# A minibinder for a bacterial DUF2442 domain-containing protein

Target sequence: MNWKEWDIISQNEQFWTSYEEKGILKAEYIKDYILELWFEDDYDVSIYELDFSPLLIDDDPGSVFLFLKNKEYFKNVKANHALIWDRPNENVSVDIAPECIRYYCEKYGKVIKEKSKKIITVQYK

Starting binder sequence: MSVIEQARAILDNPELDDGEKYKRIMRILKTQPLSKSEKKQVAQTYMQYREDNGFVGSPFFEAFL

Predicted complex (target, then binder):
Amino acid sequence: MNWKEWDIISQNEQFWTSYEEKGILKAEYIKDYILELWFEDDYDVSIYELDFSPLLIDDDPGSVFLFLKNKEYFKNVKANHALIWDRPNENVSVDIAPECIRYYCEKYGKVIKEKSKKIITVQYK
Amino acid sequence: MSVIEQARAILDNPELDDGEKYKRIMRILKTQPLSKSEKKQVAQTYMQYREDNGFVGSPFFEAFL
Repeated sequence: MNWKEWDIISQNEQFWTSYEEKGILKAEYIKDYILELWFEDDYDVSIYELDFSPLLIDDDPGSVFLFLKNKEYFKNVKANHALIWDRPNENVSVDIAPECIRYYCEKYGKVIKEKSKKIITVQYK
Repeated sequence: MSVIEQARAILDNPELDDGEKYKRIMRILKTQPLSKSEKKQVAQTYMQYREDNGFVGSPFFEAFL
């Protein structure tokens, strides 16, 4: 789990068109660099815990995300489809695309509540 | 109405919050039969909206730009 992985995946049009418009409904700080994340789902919500230390501590977060190394700023997370933090003393919102967060949650996250199973309906022509 | 006019109508709508604006722009990119140039214009329009409103962050819509 690193920023280079996202840089590669985000260049793929099929990635964007294969994800649904299901975004983040709620983000809750747990401890350290761990968030609990609620995603829209077909019938309810799916819930993950995701550790952001691989992005913030073990990787180079760059100048945009550097302030999130401070847990006091990191814990002031909010969700409005995307994952959002306001940079202190600036009129700037720092965000991460919901598709990015869902990709990392599905691949690396701890499942708290699984995604709903879709009912497969056979279509006849 | 052109796809750019649809995108502007969404982004200029004061009754939509930024999350709903993003969601509706993505729906245009995913569901409408757009050329590569039209997809790029929609994505560029959204990226300009972000710049005008003080948003910075991870790549959004990068594949379309």

All structures and outcomes here are predictions from a structural model, plausible but untested by experiment.

## Step 1: G54→N/S58→L

The loop swaps G54→N/S58→L rank about level with the starting design, which remains the template, the best design so far on which each step builds. N54 keeps the backbone hydrogen bond to target S93. L58 gives up serine's hydrogen bond to the backbone of target A97 and extends beyond I96 to W3, W6, F65 and C100. Binder P59, F60 and F61 all lose contacts, which may cancel the benefit of filling this hydrophobic patch.

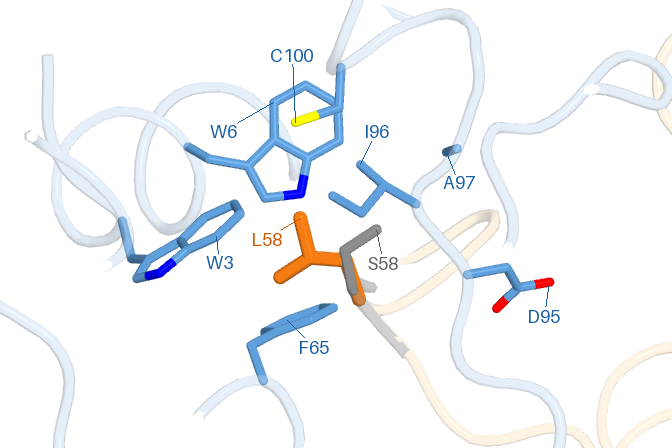
S58→L, with the old side chain in gray, the new one in orange, and target residues including W3, W6, F65 and I96 in blue. Here and below, any dashes link polar atoms that lie close in one sampled model; the discussion ignores those that don't recur across predictions.

## Step 2: Y22→N

Y22→N, in the binder's second helix, leaves the ranking essentially unchanged, and the template keeps tyrosine. Y22 lies against target H81, P98 and E99 and hydrogen-bonds to E99, whereas the shorter asparagine reaches only H81. Binder K30 gains a salt bridge to target E99 and contacts with W16, possibly compensating for the missing ring.

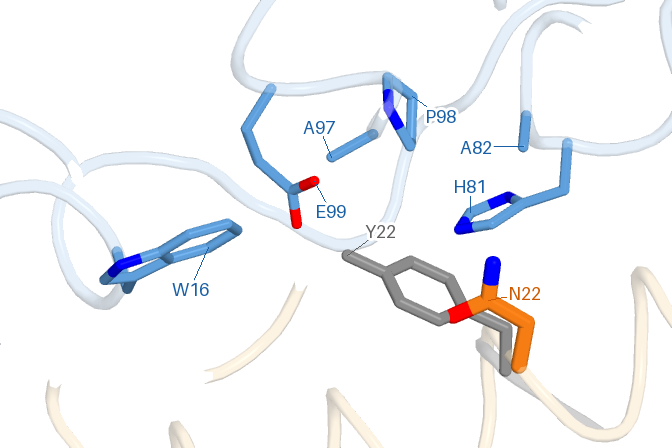
Y22→N beside target H81, P98 and E99.

## Step 3: P59→H/A63→I

With P59→H/A63→I in its C-terminal loop, the binder ranks lower. Proline touches only target W6, while histidine also reaches W3, F65, I96 and C100, and isoleucine adds a contact with target W16. However, the backbone hydrogen bonds from binder position 63 to target S10 and from binder S58 to target D95 disappear. The larger side chains seem to gain contact at the expense of main-chain pairing, though neither swap can be blamed alone.

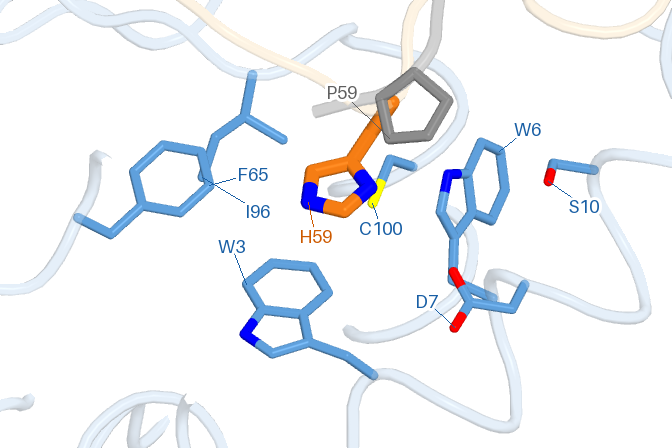
P59→H among target W3, W6, F65, I96 and C100.

## Step 4: K30→R

K30→R, in the second helix, ranks higher and becomes the template. Like lysine, arginine rests against target T17 and E21 and forms a salt bridge with E21. It loses the hydrogen bond to the backbone of target Y19 but adds contact with E20. Its broad, positively charged guanidinium group plausibly suits this acidic stretch better than lysine's compact amine.

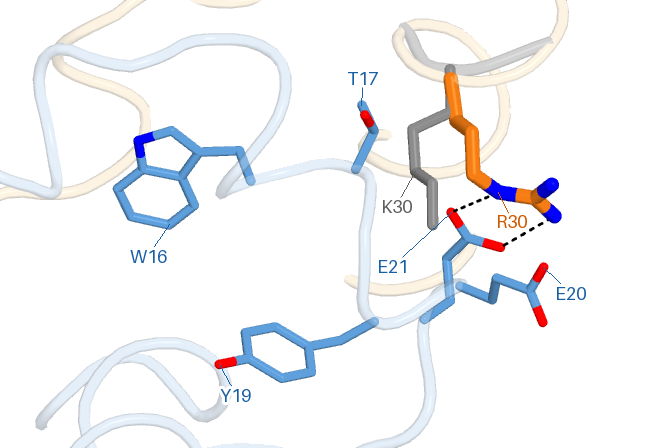
K30→R next to target T17, Y19, E20 and E21.

## Step 5: R50→N

The third-helix swap R50→N ranks far lower than the new template. Arginine forms a salt bridge with target D95, while the short, neutral asparagine finds no lasting partner. Binder F60, F61 and E62 also lose contacts, and a hydrogen bond gained between binder D17 and target N80 does not make up the difference. Since the backbone of target D95 pairs with binder V56 and S58, the salt bridge probably helps secure that whole segment.

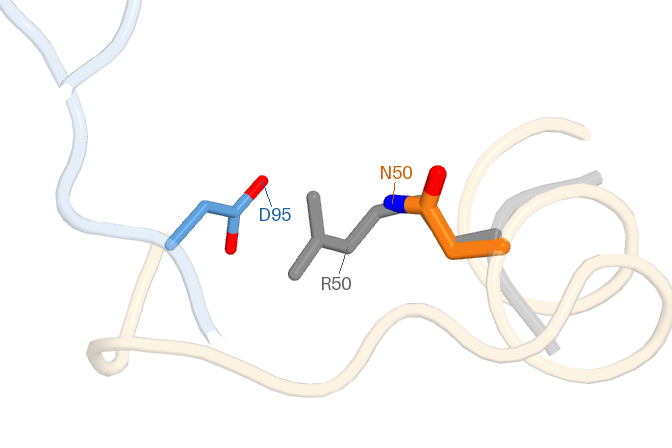
R50→N and target D95.

## Step 6: M26→Q/R27→F

Together, M26→Q/R27→F in the second helix rank much the same as the template and are not kept. Glutamine exchanges methionine's contact with target W16 for hydrogen bonds to E99 and the backbone of Y19 and E20. Phenylalanine cannot keep arginine's salt bridge to target E21, but it still lies against that residue and hydrogen-bonds to it through the binder backbone. The polar gains may roughly balance the losses.

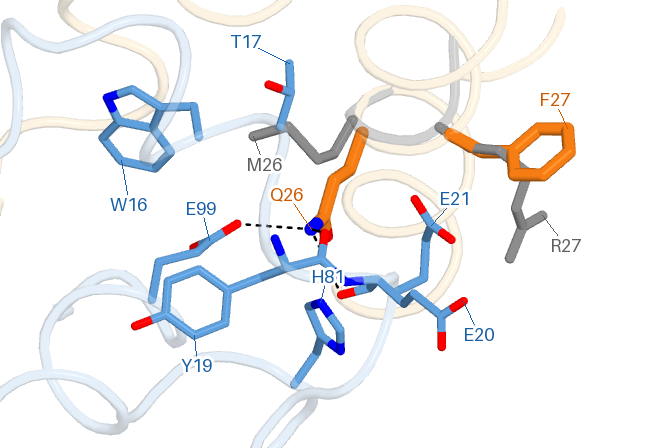
M26→Q/R27→F with target W16, Y19, E20, E21 and E99.

## Step 7: R27→N/F55→L

R27→N/F55→L ranks lower. Asparagine still touches target E21 but has no charge for a salt bridge. In the binder's strand, leucine only grazes target S93, where the phenylalanine ring rests in the template. Either loss could explain the decline, and new contacts from binder D17, R30 and S58 do not prevent it.

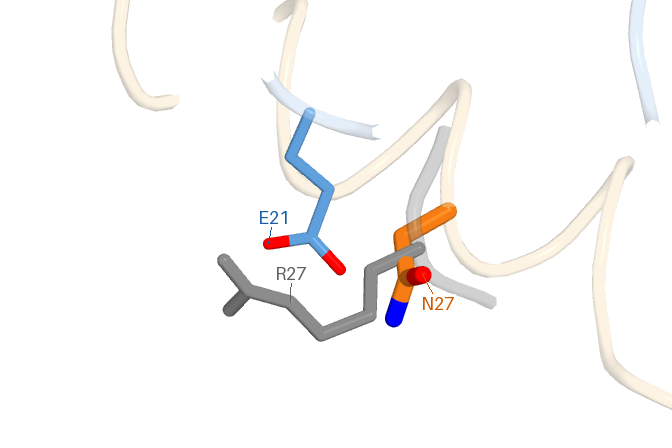
R27→N beside target E21.

## Step 8: F64→V

F64→V, near the binder's C-terminus, lowers the ranking. Phenylalanine lies against target E13 and W16, whereas valine holds no stable contact with the target. Nearby, binder E62 parts from target S10, and binder S58 loses its hydrogen bond to target A97. Valine is also hydrophobic, so the site appears to need the reach or flat face of the ring as well.

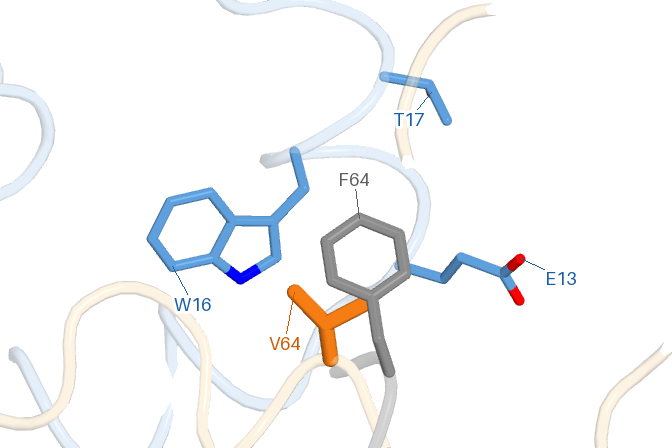
F64→V near target E13, W16 and T17.

## Step 9: Y22→E/G54→D

The design carrying Y22→E/G54→D ranks far lower. It cannot be placed reliably on the target, so the fate of the tyrosine's contacts around target E99 and the glycine's backbone bond to target S93 is unknown. Both swaps bring negative charge toward a surface that already carries D95 and E99. Repulsion is a reasonable guess, but there are no contacts to confirm it.

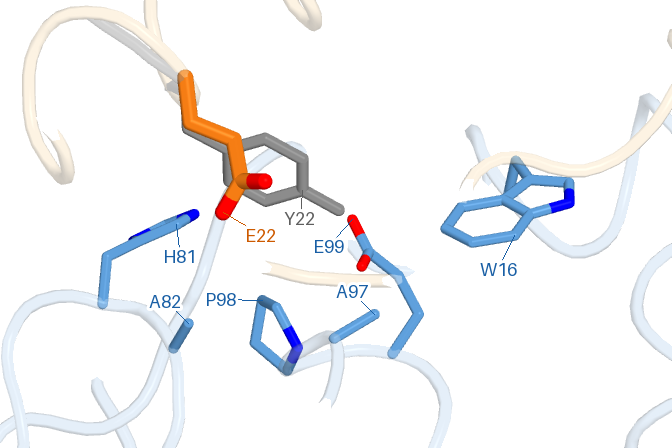
Y22→E, with the variant laid onto the template's pose, near target H81, P98 and E99.

## Step 10: R50→L/F61→W

R50→L/F61→W also ranks far below the template. Leucine removes the salt bridge to target D95, tryptophan loses phenylalanine's contact with target W16, and neither settles against anything else on the target. Binder F60 shifts its contact from target D95 to W16. The result agrees with step 5 in suggesting a need for arginine's charge and reach at position 50, although tryptophan's share cannot be separated.

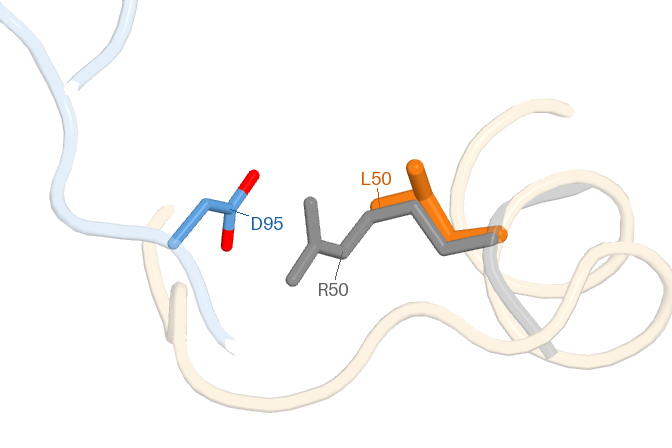
R50→L and target D95.

## Step 11: F61→Y

On its own, the loop swap F61→Y ranks lower. Tyrosine adds only a hydroxyl, yet the ring no longer stays in contact with target W16. Binder S58 rearranges its hydrogen bonds, and binder P59 leaves target W6. The position seems to fit phenylalanine closely, so that a little extra size or polarity disturbs the surrounding loop.

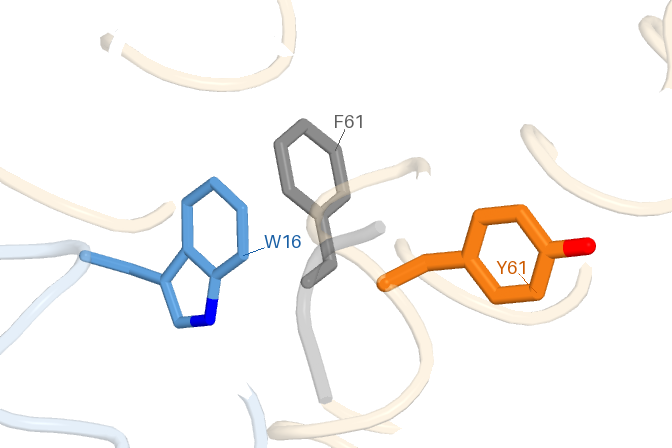
F61→Y beside target W16.

## Step 12: M26→L/F60→M

M26→L/F60→M ranks higher, and both swaps join R30 in the template. In the second helix, leucine keeps methionine's contact with target E21 but not with W16. In the loop, M60 stays against target D95 and A97 and gives up I96. These losses do not explain the gain. Leucine may suit the helix, or the flexible methionine may ease the loop's fit, but neither swap is tested alone.

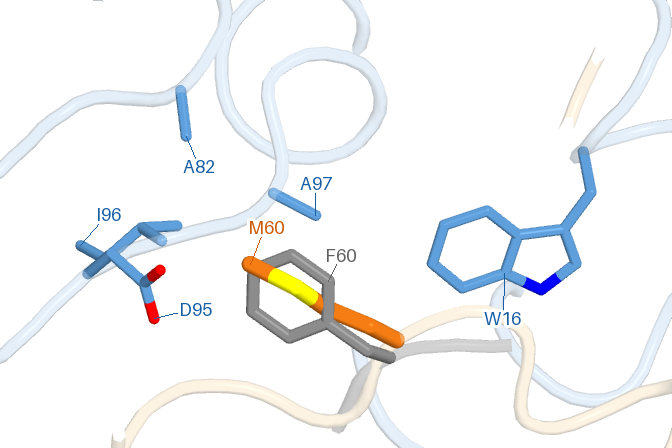
F60→M with target D95, I96 and A97.

## Step 13: G19→S/R27→Y

Against the updated template, the second-helix swaps G19→S/R27→Y rank far lower. Where glycine only brushes target N80 and H81, serine contacts both and hydrogen-bonds to N80. Tyrosine replaces the salt bridge to target E21 with a hydrogen bond from its backbone. Binder K23 also loses its salt bridge to target E40, and binder M60 its contact with target D95. The lost charge pairs may outweigh what serine adds.

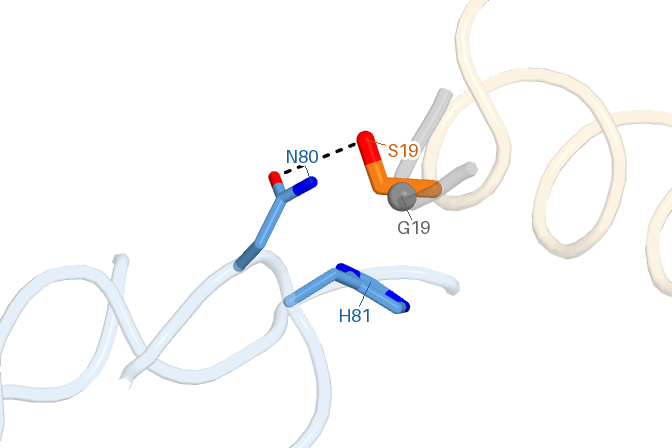
G19→S next to target N80 and H81.

## Step 14: R27→N/F61→V

Combining R27→N/F61→V sends the design far lower in the ranking. Asparagine forfeits the salt bridge and scarcely reaches target E21, while valine fails to maintain phenylalanine's contact with target W16. Binder Y22 and S58 also lose some contact, with target E99 and I96 respectively. Weakening the helix contacts and the loop contacts together may account for the size of the drop.

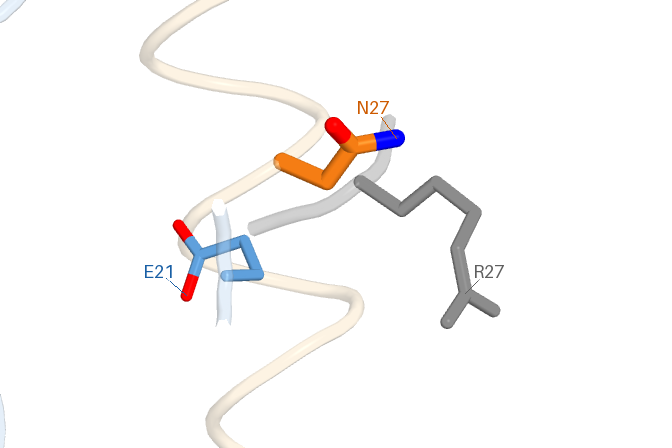
R27→N and target E21.

## Step 15: D18→E/E62→P

D18→E/E62→P ranks lower. Either acid at position 18, in the second helix, has only a glancing contact with target N80. In the loop, proline keeps glutamate's contact with target S10 and adds W16, but binder P59 separates from target W6 and binder L26 from target E21. Proline's restricted backbone might strain the loop, although the contacts give no clear cause.

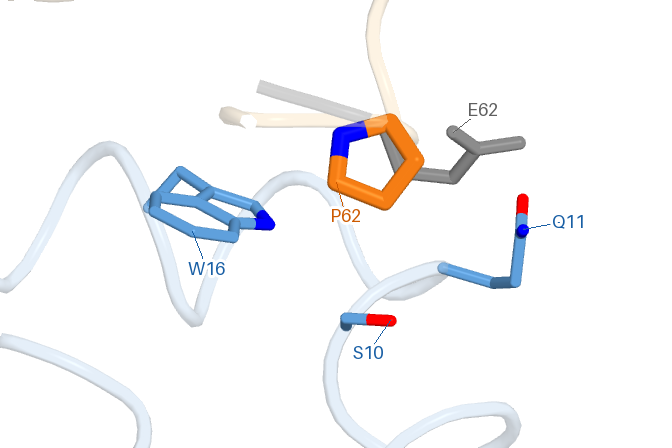
E62→P near target S10, Q11 and W16.

## Step 16: Y22→L

With Y22→L, the binder ranks lower. Leucine retains contact with target H81 but loses P98 and E99, including the hydrogen bond, and binder L26 and M60 lose contacts too. Asparagine gives up the same tyrosine contacts in step 2 without penalty, so their loss is not a sufficient explanation. The difference may lie in asparagine's polarity, or in the earlier template's K30, which reaches target E99 in that variant.

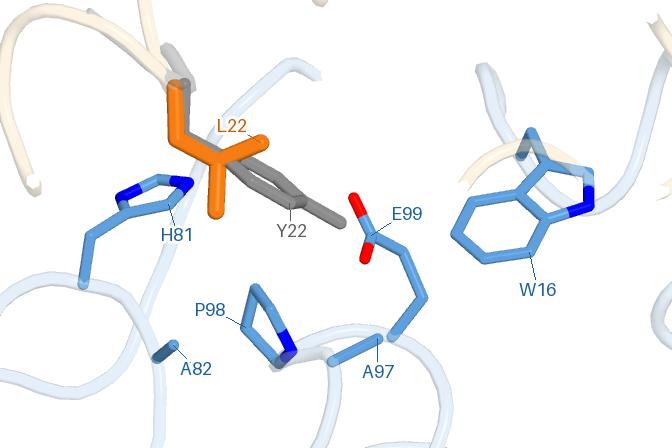
Y22→L beside target H81, P98 and E99.

## Step 17: D18→N/F61→M

The pair D18→N/F61→M ranks far lower. Position 18 loses its charge and remains at the fringe of target N80. Methionine only skims target W16, where phenylalanine makes firm contact, and binder L26 leaves target E21. A flexible chain appears to be a poor substitute for the ring at position 61, though the lost charge may contribute.

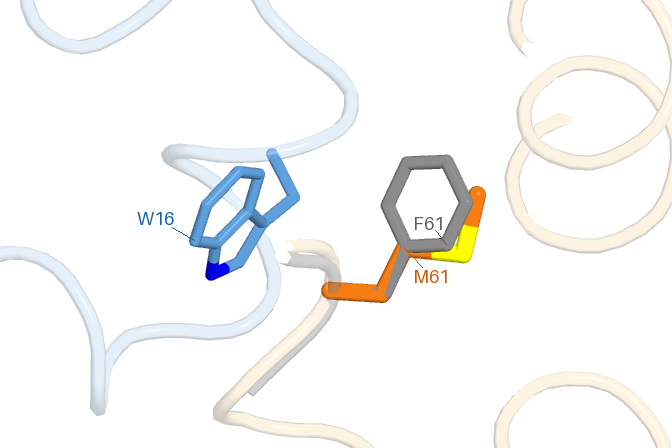
F61→M and target W16.

## Step 18: Y22→H/F61→Y

Y22→H/F61→Y ranks far below the template. Histidine preserves the contact with target H81 and the hydrogen bond to E99, but not tyrosine's packing against P98 and E99. Y61 again fails to hold target W16, and binder P59 again leaves target W6. The drop exceeds that of F61→Y alone, hinting at an added cost from histidine, although the two steps use different templates.

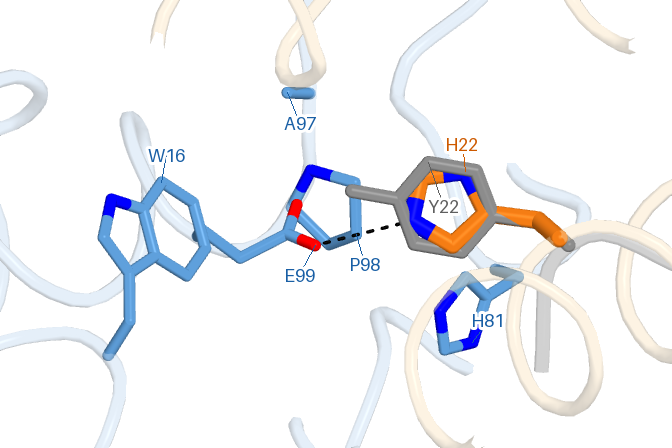
Y22→H with target H81, P98 and E99.

## Step 19: F64→N

F64→N ranks far lower. The small polar side chain loses phenylalanine's contacts with target E13 and W16 and makes no stable replacement. The change extends to the second helix, where binder R30 leaves target T17 and E20 and meets W16. Taken with the valine in step 8, this suggests that position 64 needs both size and nonpolar surface.

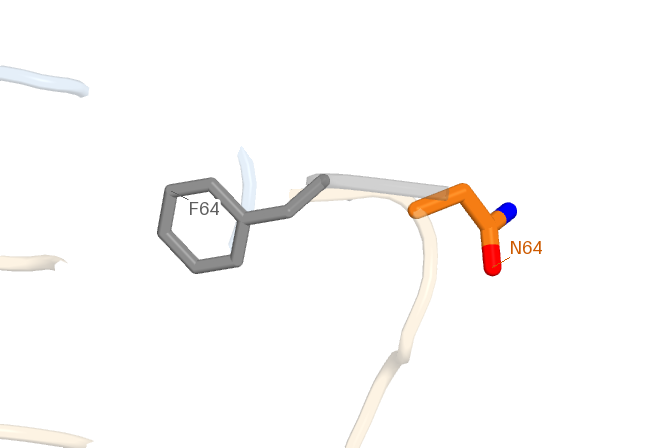
F64→N, with the old binder laid onto the new pose and no target residue near enough to draw.

## The final design

The best design is the template from step 12. It carries M26→L/K30→R/F60→M, ranks higher than the starting design and has a confidently predicted interface.

Final binder sequence: MSVIEQARAILDNPELDDGEKYKRILRILRTQPLSKSEKKQVAQTYMQYREDNGFVGSPMFEAFL

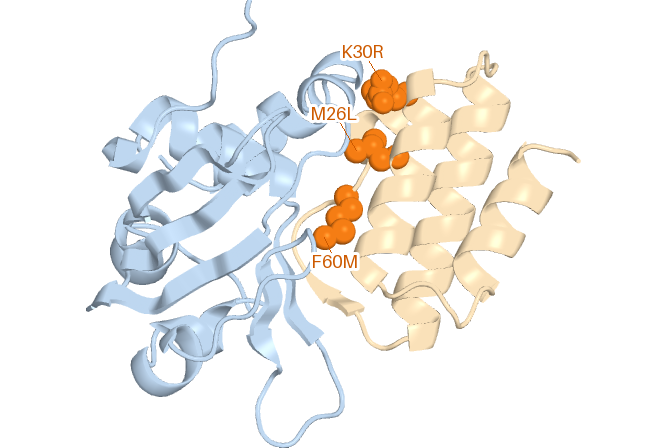
The whole final complex, with the target in pale blue, the binder in pale orange and the side chains from M26→L/K30→R/F60→M as orange spheres.

## What this target wants from a binder

The predictions favor long, positively charged side chains facing the target's acids. Binder R50, paired with target D95, is the clearest case, since both designs without it rank far lower. Arginine is preferred to lysine at binder position 30, beside target E20 and E21. Binder K23, R27 and K39 form further salt bridges with target E40, E21 and E13 respectively. Designs lacking R27 usually rank lower, but all carry a second swap, and one holds level.

They also favor preserving the main-chain pairing of binder G54, V56 and S58 with target S93 and D95, and of binder A63 with target S10. Beside that pairing, phenylalanines at binder positions 61 and 64 meet target W16. Every design that replaces either ranks lower, whether the new side chain is smaller, more polar or another aromatic.

Leucine at binder position 26 and methionine at 60 are favored as a pair. Tyrosine is the safest choice at 22, against target H81, P98 and E99, although asparagine is tolerated alongside binder K30.

The predictions weigh against removing R50, altering F61 or F64, and placing acids at 22 and 54 together. They also discourage enlarging loop residues at the cost of backbone hydrogen bonds, because a design that touches more of this target need not be predicted to bind it better.